Designing a minibinder against a Bradyrhizobium ketopantoate reductase domain

The binder covered an exposed strand near the start of the target chain and the helices around it, a surface mixing hydrophobic patches with charged side chains. The target was a ketopantoate reductase C-terminal domain-containing protein from Bradyrhizobium. All structures and binding outcomes here came from calculation, and none was measured.

Target sequence: HLQPMQSLGFGERAGGLSDRVRAIAETFSAINGANASEHVMQDMWEKWVFLASLAASTSLMRTSVGNILAAPGGKDFLLGILDECSAIAADAGHAPGGPFFQRTRGLLTTEGSPMTASMFRDIKAGLPVEADHVIGDLIVRADAAKIPVPKLRTAYTHLKAYEKQRQA

Starting binder, 79 residues: MIYDFTQFFELKDGSELIVDFIFPSDEDHPIKNSISKDIDDIPGVSESEKKLFKKIRRKLIKLGLIDKDSLKYIIVVEI

Predicted starting complex, target first:
């Protein structure tokens, strides 16, 4: 069951390739898959956008991307959540790049996709979920910036209601 | 699907270094989405993942960039 590492990325929050990051790159040179990133914060925001979009949609709908897509309005719902999360990233100065956005739209619109977030699978198992870090922190940012995120907020409310139900 | 481990280090001059590992996810050996200061406290993390984390940390200490208190937290999520 041991899984090999696919990649190791590293960089400073400020971005670019400082002498410090270059020294790290040299030290890591024997590690397959190790690469310095000039834009580590952009990379992180793009991952968060994808994660939140998948987690919010599949957890709210309690099913896979493919089943959501097959439902009336499912495509608009999935892409709408992606747009809401992307707007928050853009306000933070990290609007998702074109290649990321096209790839993510493709993943979220693949007919028959069995893809689900681990957060949904946790809900199915009756387990605690970490709604605040994945979704809640985006809501806080959206509220501070006055960005409307009705689909994301509905998903967050559902997750918090689940947490209350679970604690009873 | 993948597991993404993001580590946040505060360097001595106040700058932040981010180190990110990606492993394939494994439904038979799930890792719980977590935020922690210690890789050993995250449920489901394999010994090979822990070894890589500790190896990277030792290399950064040897460079003089961090010490034992520099790691602020690790975020692990399945993507």
């Amino acid at each position: 069951h041991l899984q090999p590492m696919q990649s190791l990325g590293f960089g400073e929050r400020a971005g670019g390739l400082s002498d410090r990051v270059r020294a790290i790159a040299e030290t890591f040179s024997a590690i397959n898959g190790a690469n310095a990133s000039e834009h580590v914060m952009q990379d992180m925001w793009e991952k968060w956008v994808f994660l939140a979009s998948l987690a919010a949609s599949t957890s709210l709908m309690r099913t896979s991307v493919g089943n959501i897509l097959a439902a009336p309005g499912g495509k608009d719902f999935l892409l709408g959540i992606l747009d809401e999360c992307s707007a928050i990233a853009a306000d933070a100065g990290h609007a998702p790049g074109g290649p990321f956005f096209q790839r993510t739209r493709g993943l979220l619109t693949t007919e028959g996709s069995p893809m689900t977030a681990s957060m949904f699978r946790d809900i199915k198992a009756g387990l605690p979920v970490e709604a605040d870090h994945v979704i809640g922190d985006l809501i806080v940012r959206a509220d501070a910036a006055k960005i409307p995120v009705p689909k994301l907020r509905t998903a967050y409310t559902h997750l918090k209601a689940y947490e209350k139900q679970r604690q009873a | 699907m993948i597991y993404d481990f993001t580590q946040f280090f505060e360097l001595k001059d106040g700058s932040e270094l981010i180190v990110d590992f990606i492993f394939p996810s494994d439904e038979d050996h799930p890792i719980k989405n977590s935020i922690s200061k210690d890789i050993d406290d995250i449920p489901g993390v394999s010994e090979s993942e822990k070894k890589l984390f500790k190896k990277i940390r030792r290399k950064l200490i040897k460079l003089g960039l961090i010490d034992k208190d520099s790691l602020k937290y690790i975020i692990v999520v399945e993507i």

The binder's second strand paired with the target strand from Gln6 through Gly11, while its helix lay against target Ile24, Thr27 and Phe28. Every design mutated the running best, initially this starting binder, and was compared with it.

The first design combined p.Asp13Leu and p.Ile22Ser, and predicted binding was far weaker. Binder loop residue Asp13 had formed a salt bridge with target Arg20, and Ile22 had made backbone hydrogen bonds to target Gln6 and Ser7. The mutant could not be placed reliably on the target, leaving the cause open.

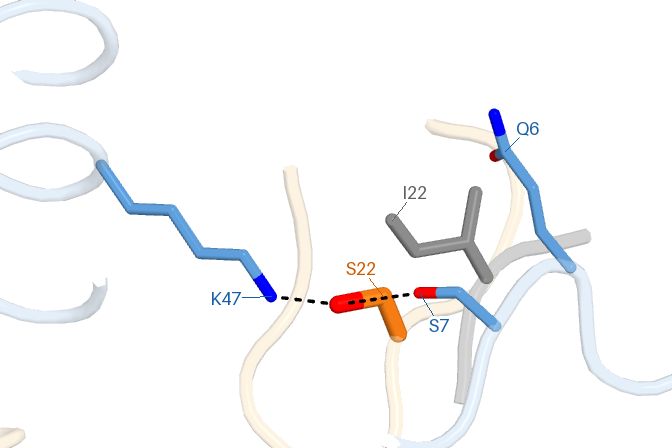
Close-up of p.Ile22Ser with target Gln6, Ser7 and Lys47, showing the old side chain in gray, the new one in orange and target residues in blue. Here and below, any dashes link polar atoms that lie close in one sampled model; some don't hold up in repeat predictions, and the text doesn't count them.

With p.Leu11Gln and p.His29Ile, predicted binding was essentially unchanged. Leu11, on the binder's first strand, had rested against target Arg20, which glutamine only grazed. Loop residue 29 lost a marginal contact with target His1. The Asp13 salt bridge also disappeared, suggesting it was dispensable. Neither mutation was kept.

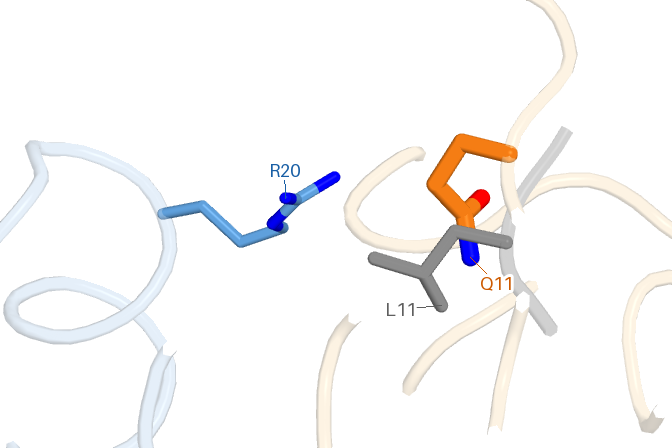
Close-up of p.Leu11Gln with target Arg20.

The helix mutations p.Lys59Met and p.Leu60Ala gave a much poorer predicted binder. Methionine retained the lysine's contacts with target Thr27 and Phe28 but lost target Ile31. Alanine no longer reached target Ile24 and Phe28 as leucine had, plausibly leaving a hydrophobic gap.

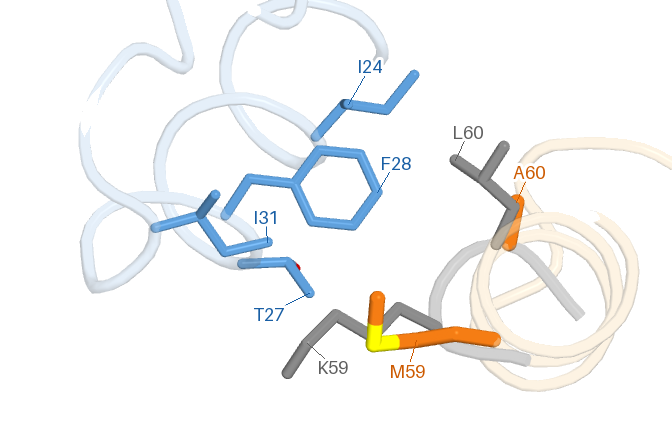
Close-up of p.Lys59Met and p.Leu60Ala with target Ile24, Thr27, Phe28 and Ile31.

Pairing p.Asp13Glu with p.Phe21Thr was strongly disfavored by the calculation. No dependable bound structure emerged. Glutamate preserved the charge that had faced target Arg20, whereas threonine removed a pairing-strand ring that had lain against target Leu8. Lost hydrophobic bulk was a plausible cause, though not an isolated one.

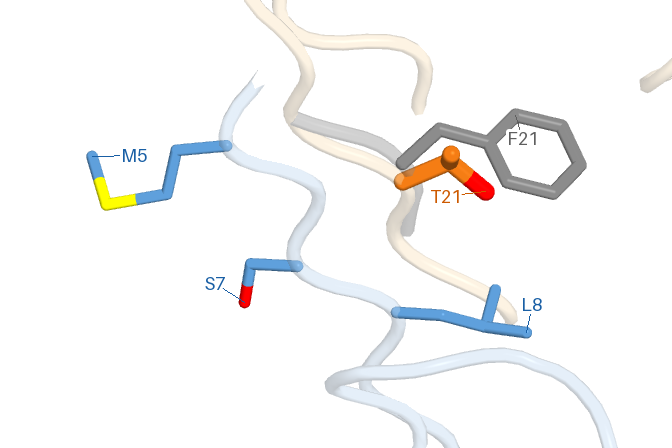
Close-up of p.Phe21Thr with target Met5, Ser7 and Leu8.

Predicted binding was also far weaker after p.Lys32Glu and p.Leu63Phe. Reversing the charge at binder loop position 32 removed a salt bridge to target Asp122 and a hydrogen bond to the backbone of target Pro128. On the binder helix, phenylalanine contacted target Thr27 instead of the more hydrophobic Ile24.

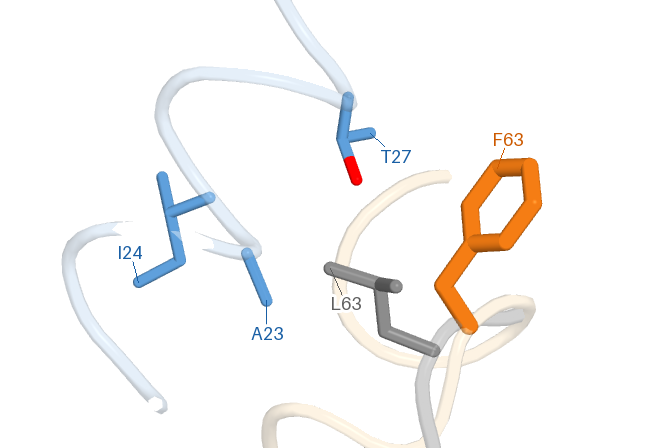
Close-up of p.Leu63Phe with target Ala23, Ile24 and Thr27.

The design with p.Phe8Leu and p.Lys32Arg was a poorer predicted binder. Arginine kept the bridge to target Asp122, trading the Pro128 hydrogen bond for contact with target Leu127. On the binder's first strand, the smaller leucine lost the ring's packing against target Met44 and only brushed target Arg13.

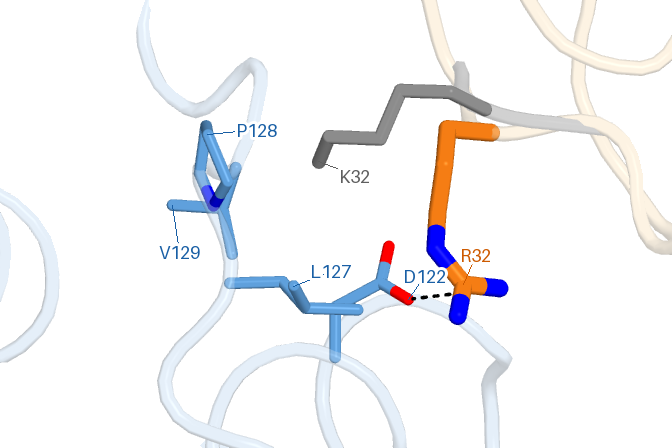
Close-up of p.Lys32Arg with target Asp122, Leu127, Pro128 and Val129.

Introducing p.Leu11Phe and p.Leu52Met made predicted binding stronger. Phenylalanine kept the contact with target Arg20 and also reached target Ile24, perhaps covering more nonpolar surface. Binder helix residue 52 switched from target Met5 to target Ile31. Either mutation could have been responsible, and both went forward in the new running best.

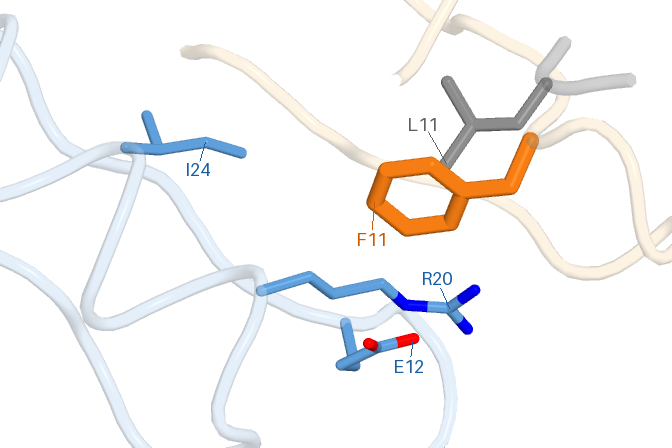
Close-up of p.Leu11Phe with target Glu12, Arg20 and Ile24.

The calculation disfavored p.Ser15Lys with p.Asp20Leu, both on the pairing strand. Residue 15 stayed at the fringe of target Glu12 and Arg20. Leu20 kept the backbone hydrogen bond to target Gly9, but exchanged the aspartate's salt bridge with target Lys47 for contact with target Val40, apparently a poor trade.

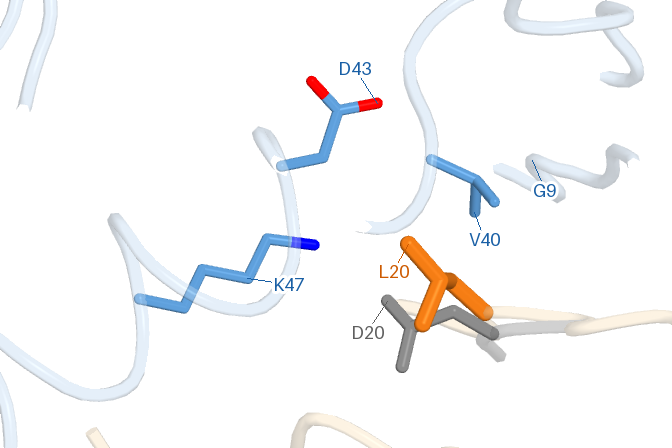
Close-up of p.Asp20Leu with target Gly9, Val40, Asp43 and Lys47.

Combining p.Ile18Val with p.Asp20Leu left predicted binding weaker. On the pairing strand, valine retained the backbone bond to target Gly11 and contacts with target Arg13 and Val40, but fell short of target Met41 and Met44. Leu20 again gave up the bridge to target Lys47.

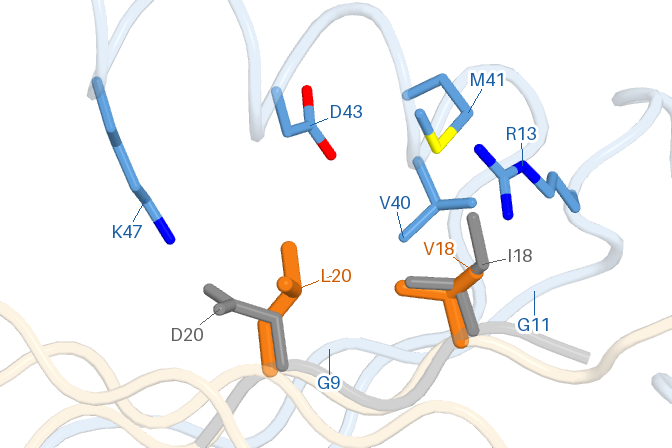
Close-up of p.Ile18Val and p.Asp20Leu with target Gly9, Gly11, Arg13, Val40, Met41, Asp43 and Lys47.

Next came p.Phe21Leu and p.Val77Met, which produced a better predicted binder. Leu21 stayed against target Leu8 and touched target Met5 in place of Gln6, so an aromatic ring was apparently unnecessary. On the binder's fourth strand, Val77 had only skimmed target Leu51 and Val134, while the longer methionine settled against target Trp48 and Leu51. Both mutations joined the running best.

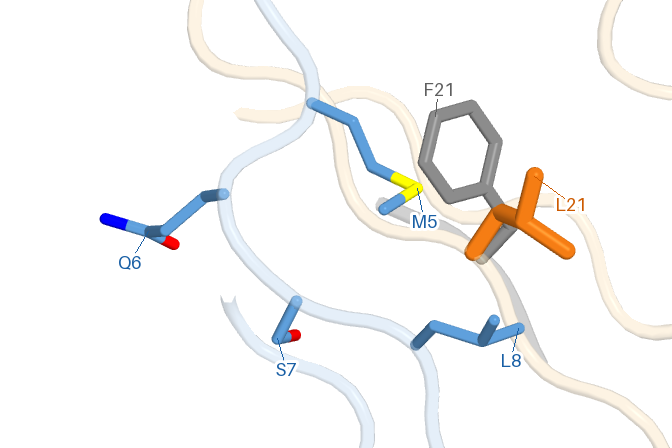
Close-up of p.Phe21Leu with target Met5, Gln6, Ser7 and Leu8.

For p.Asp20Leu with p.Val76Ser, predicted binding was weaker. Binder residue 76 had no consistent target contact before or after, although serine might have affected the fold. Leu20 once more touched target Val40 at the expense of the Lys47 bridge, a loss shared by all three leucine designs.

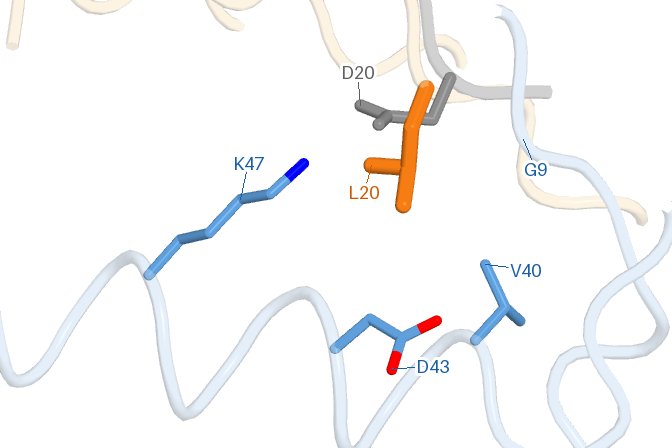
Close-up of p.Asp20Leu with target Gly9, Val40, Asp43 and Lys47.

The pair p.Lys32Asn and p.Leu63Arg was disfavored by the calculation. Short, neutral asparagine could not maintain the salt bridge to target Asp122. Arg63 hydrogen-bonded to target Thr27 but, like phenylalanine earlier, left target Ile24, which leucine seemed to fit better.

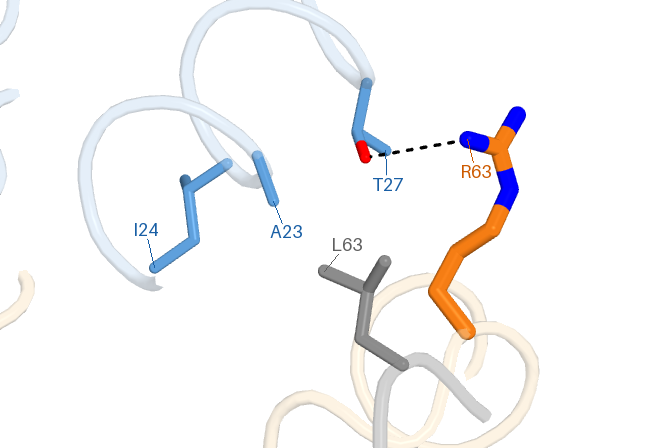
Close-up of p.Leu63Arg with target Ala23, Ile24 and Thr27.

Making p.Ile22Glu and p.Glu78Lys left predicted binding about level. Glu22 kept the backbone pairing, adding a hydrogen bond to target Gln6 and a salt bridge to target Lys47. On the binder's fourth strand, Lys78 removed a like-charge encounter with target Asp122 but lost the hydrogen bond to target Ser118. Gains and losses may have cancelled, and the running best stood.

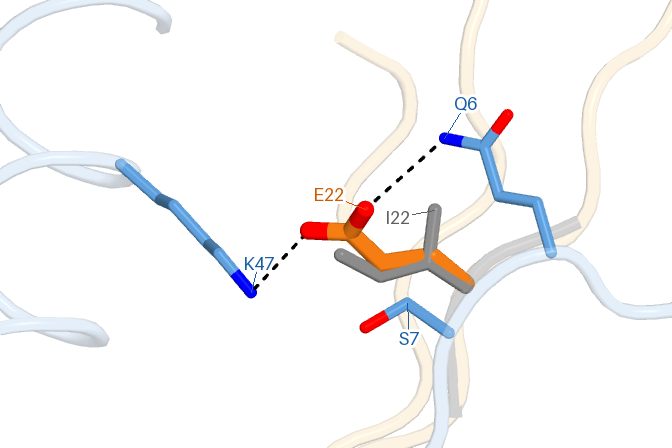
Close-up of p.Ile22Glu with target Gln6, Ser7 and Lys47.

A design carrying p.Ile31Val and p.Met77Val was a poorer predicted binder. Binder loop residue 31 touched target Leu2 either way. Returning to Val77 preserved contact with target Leu51 but lost target Trp48, suggesting that methionine's reach mattered.

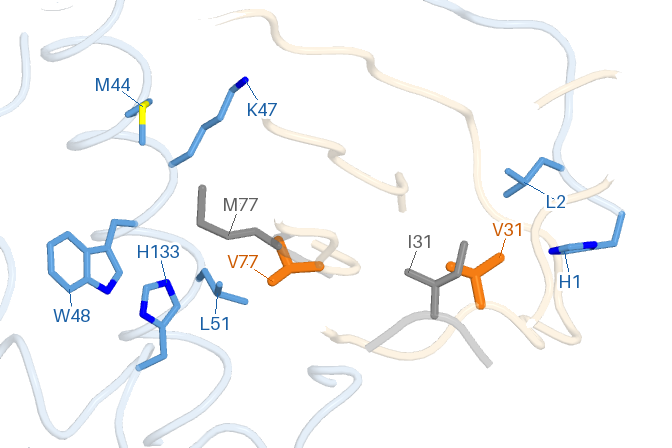
Close-up of p.Met77Val and p.Ile31Val with target His1, Leu2, Met44, Lys47, Trp48, Leu51 and His133.

Predicted binding was weaker with p.Asp20Asn and p.Met77Glu. Asparagine reduced the salt bridge with target Lys47 to a neutral hydrogen bond. Glu77 kept target Leu51 and hydrogen-bonded to target His133, but lost target Trp48 and put a charge beside hydrophobic surface. Either change could have been costly.

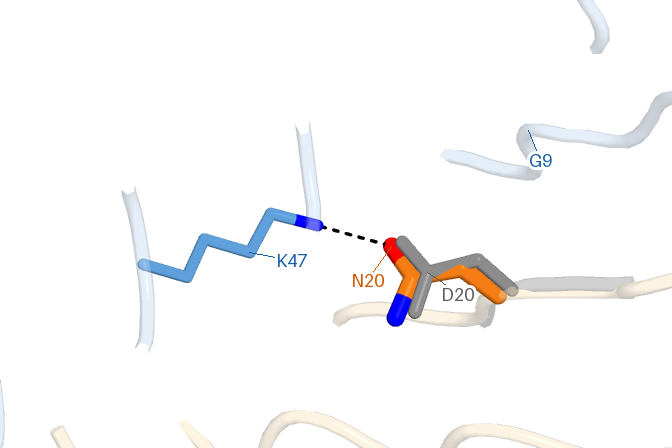
Close-up of p.Asp20Asn with target Gly9 and Lys47.

The calculation disfavored p.Val19Ile together with p.Lys32Ala. Pairing-strand residue 19 remained only loosely in touch with target Leu8, Gly9 and Phe10. Alanine abolished the bridge to target Asp122, the clearer local loss, although binder Tyr3 and Phe5 also left target Leu2.

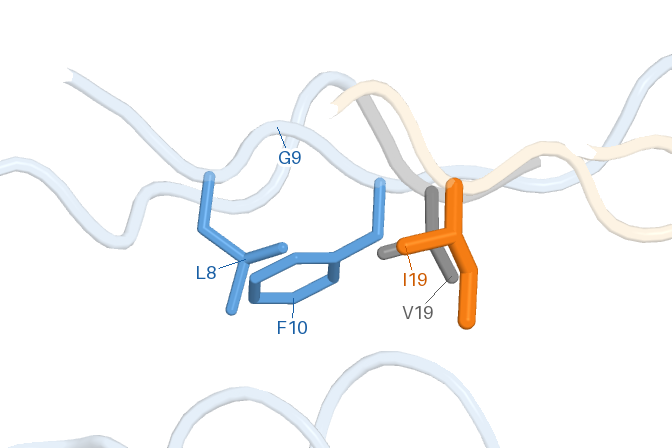
Close-up of p.Val19Ile with target Leu8, Gly9 and Phe10.

The overall best carried p.Leu11Phe, p.Leu52Met, p.Phe21Leu and p.Val77Met. It was a far better predicted binder than the start, with a confidently modelled interface.

Final binder: MIYDFTQFFEFKDGSELIVDLIFPSDEDHPIKNSISKDIDDIPGVSESEKKMFKKIRRKLIKLGLIDKDSLKYIIVMEI

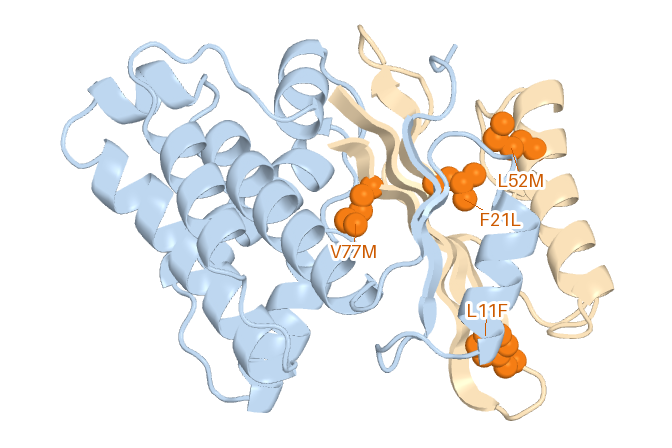
The whole final complex, with the target in pale blue, the binder in pale orange and side chains that differ from the start as orange spheres.

Overall, the predictions favored a binder strand paired along target Gln6 through Gly11, supported by well-fitted hydrophobic side chains. Binder position 21 suited leucine against target Met5 and Leu8, and position 77 suited methionine reaching target Trp48 and Leu51. Binder Leu60 and Leu63 covered target Ile24, Phe8 and Ile18 lay against target Met41, and Phe11 rested on target Glu12 and Arg20. The favored charges were binder Asp20 facing target Lys47 and binder Lys32 facing target Asp122.

The predictions argued against neutralizing Asp20, replacing Lys32 or Leu63, shrinking binder residues 8, 18, 60 or 77, and placing threonine at 21 or glutamate at 77. Because mutations always came in pairs, these preferences were inferences, best supported at positions 20, 32 and 77, where several designs agreed.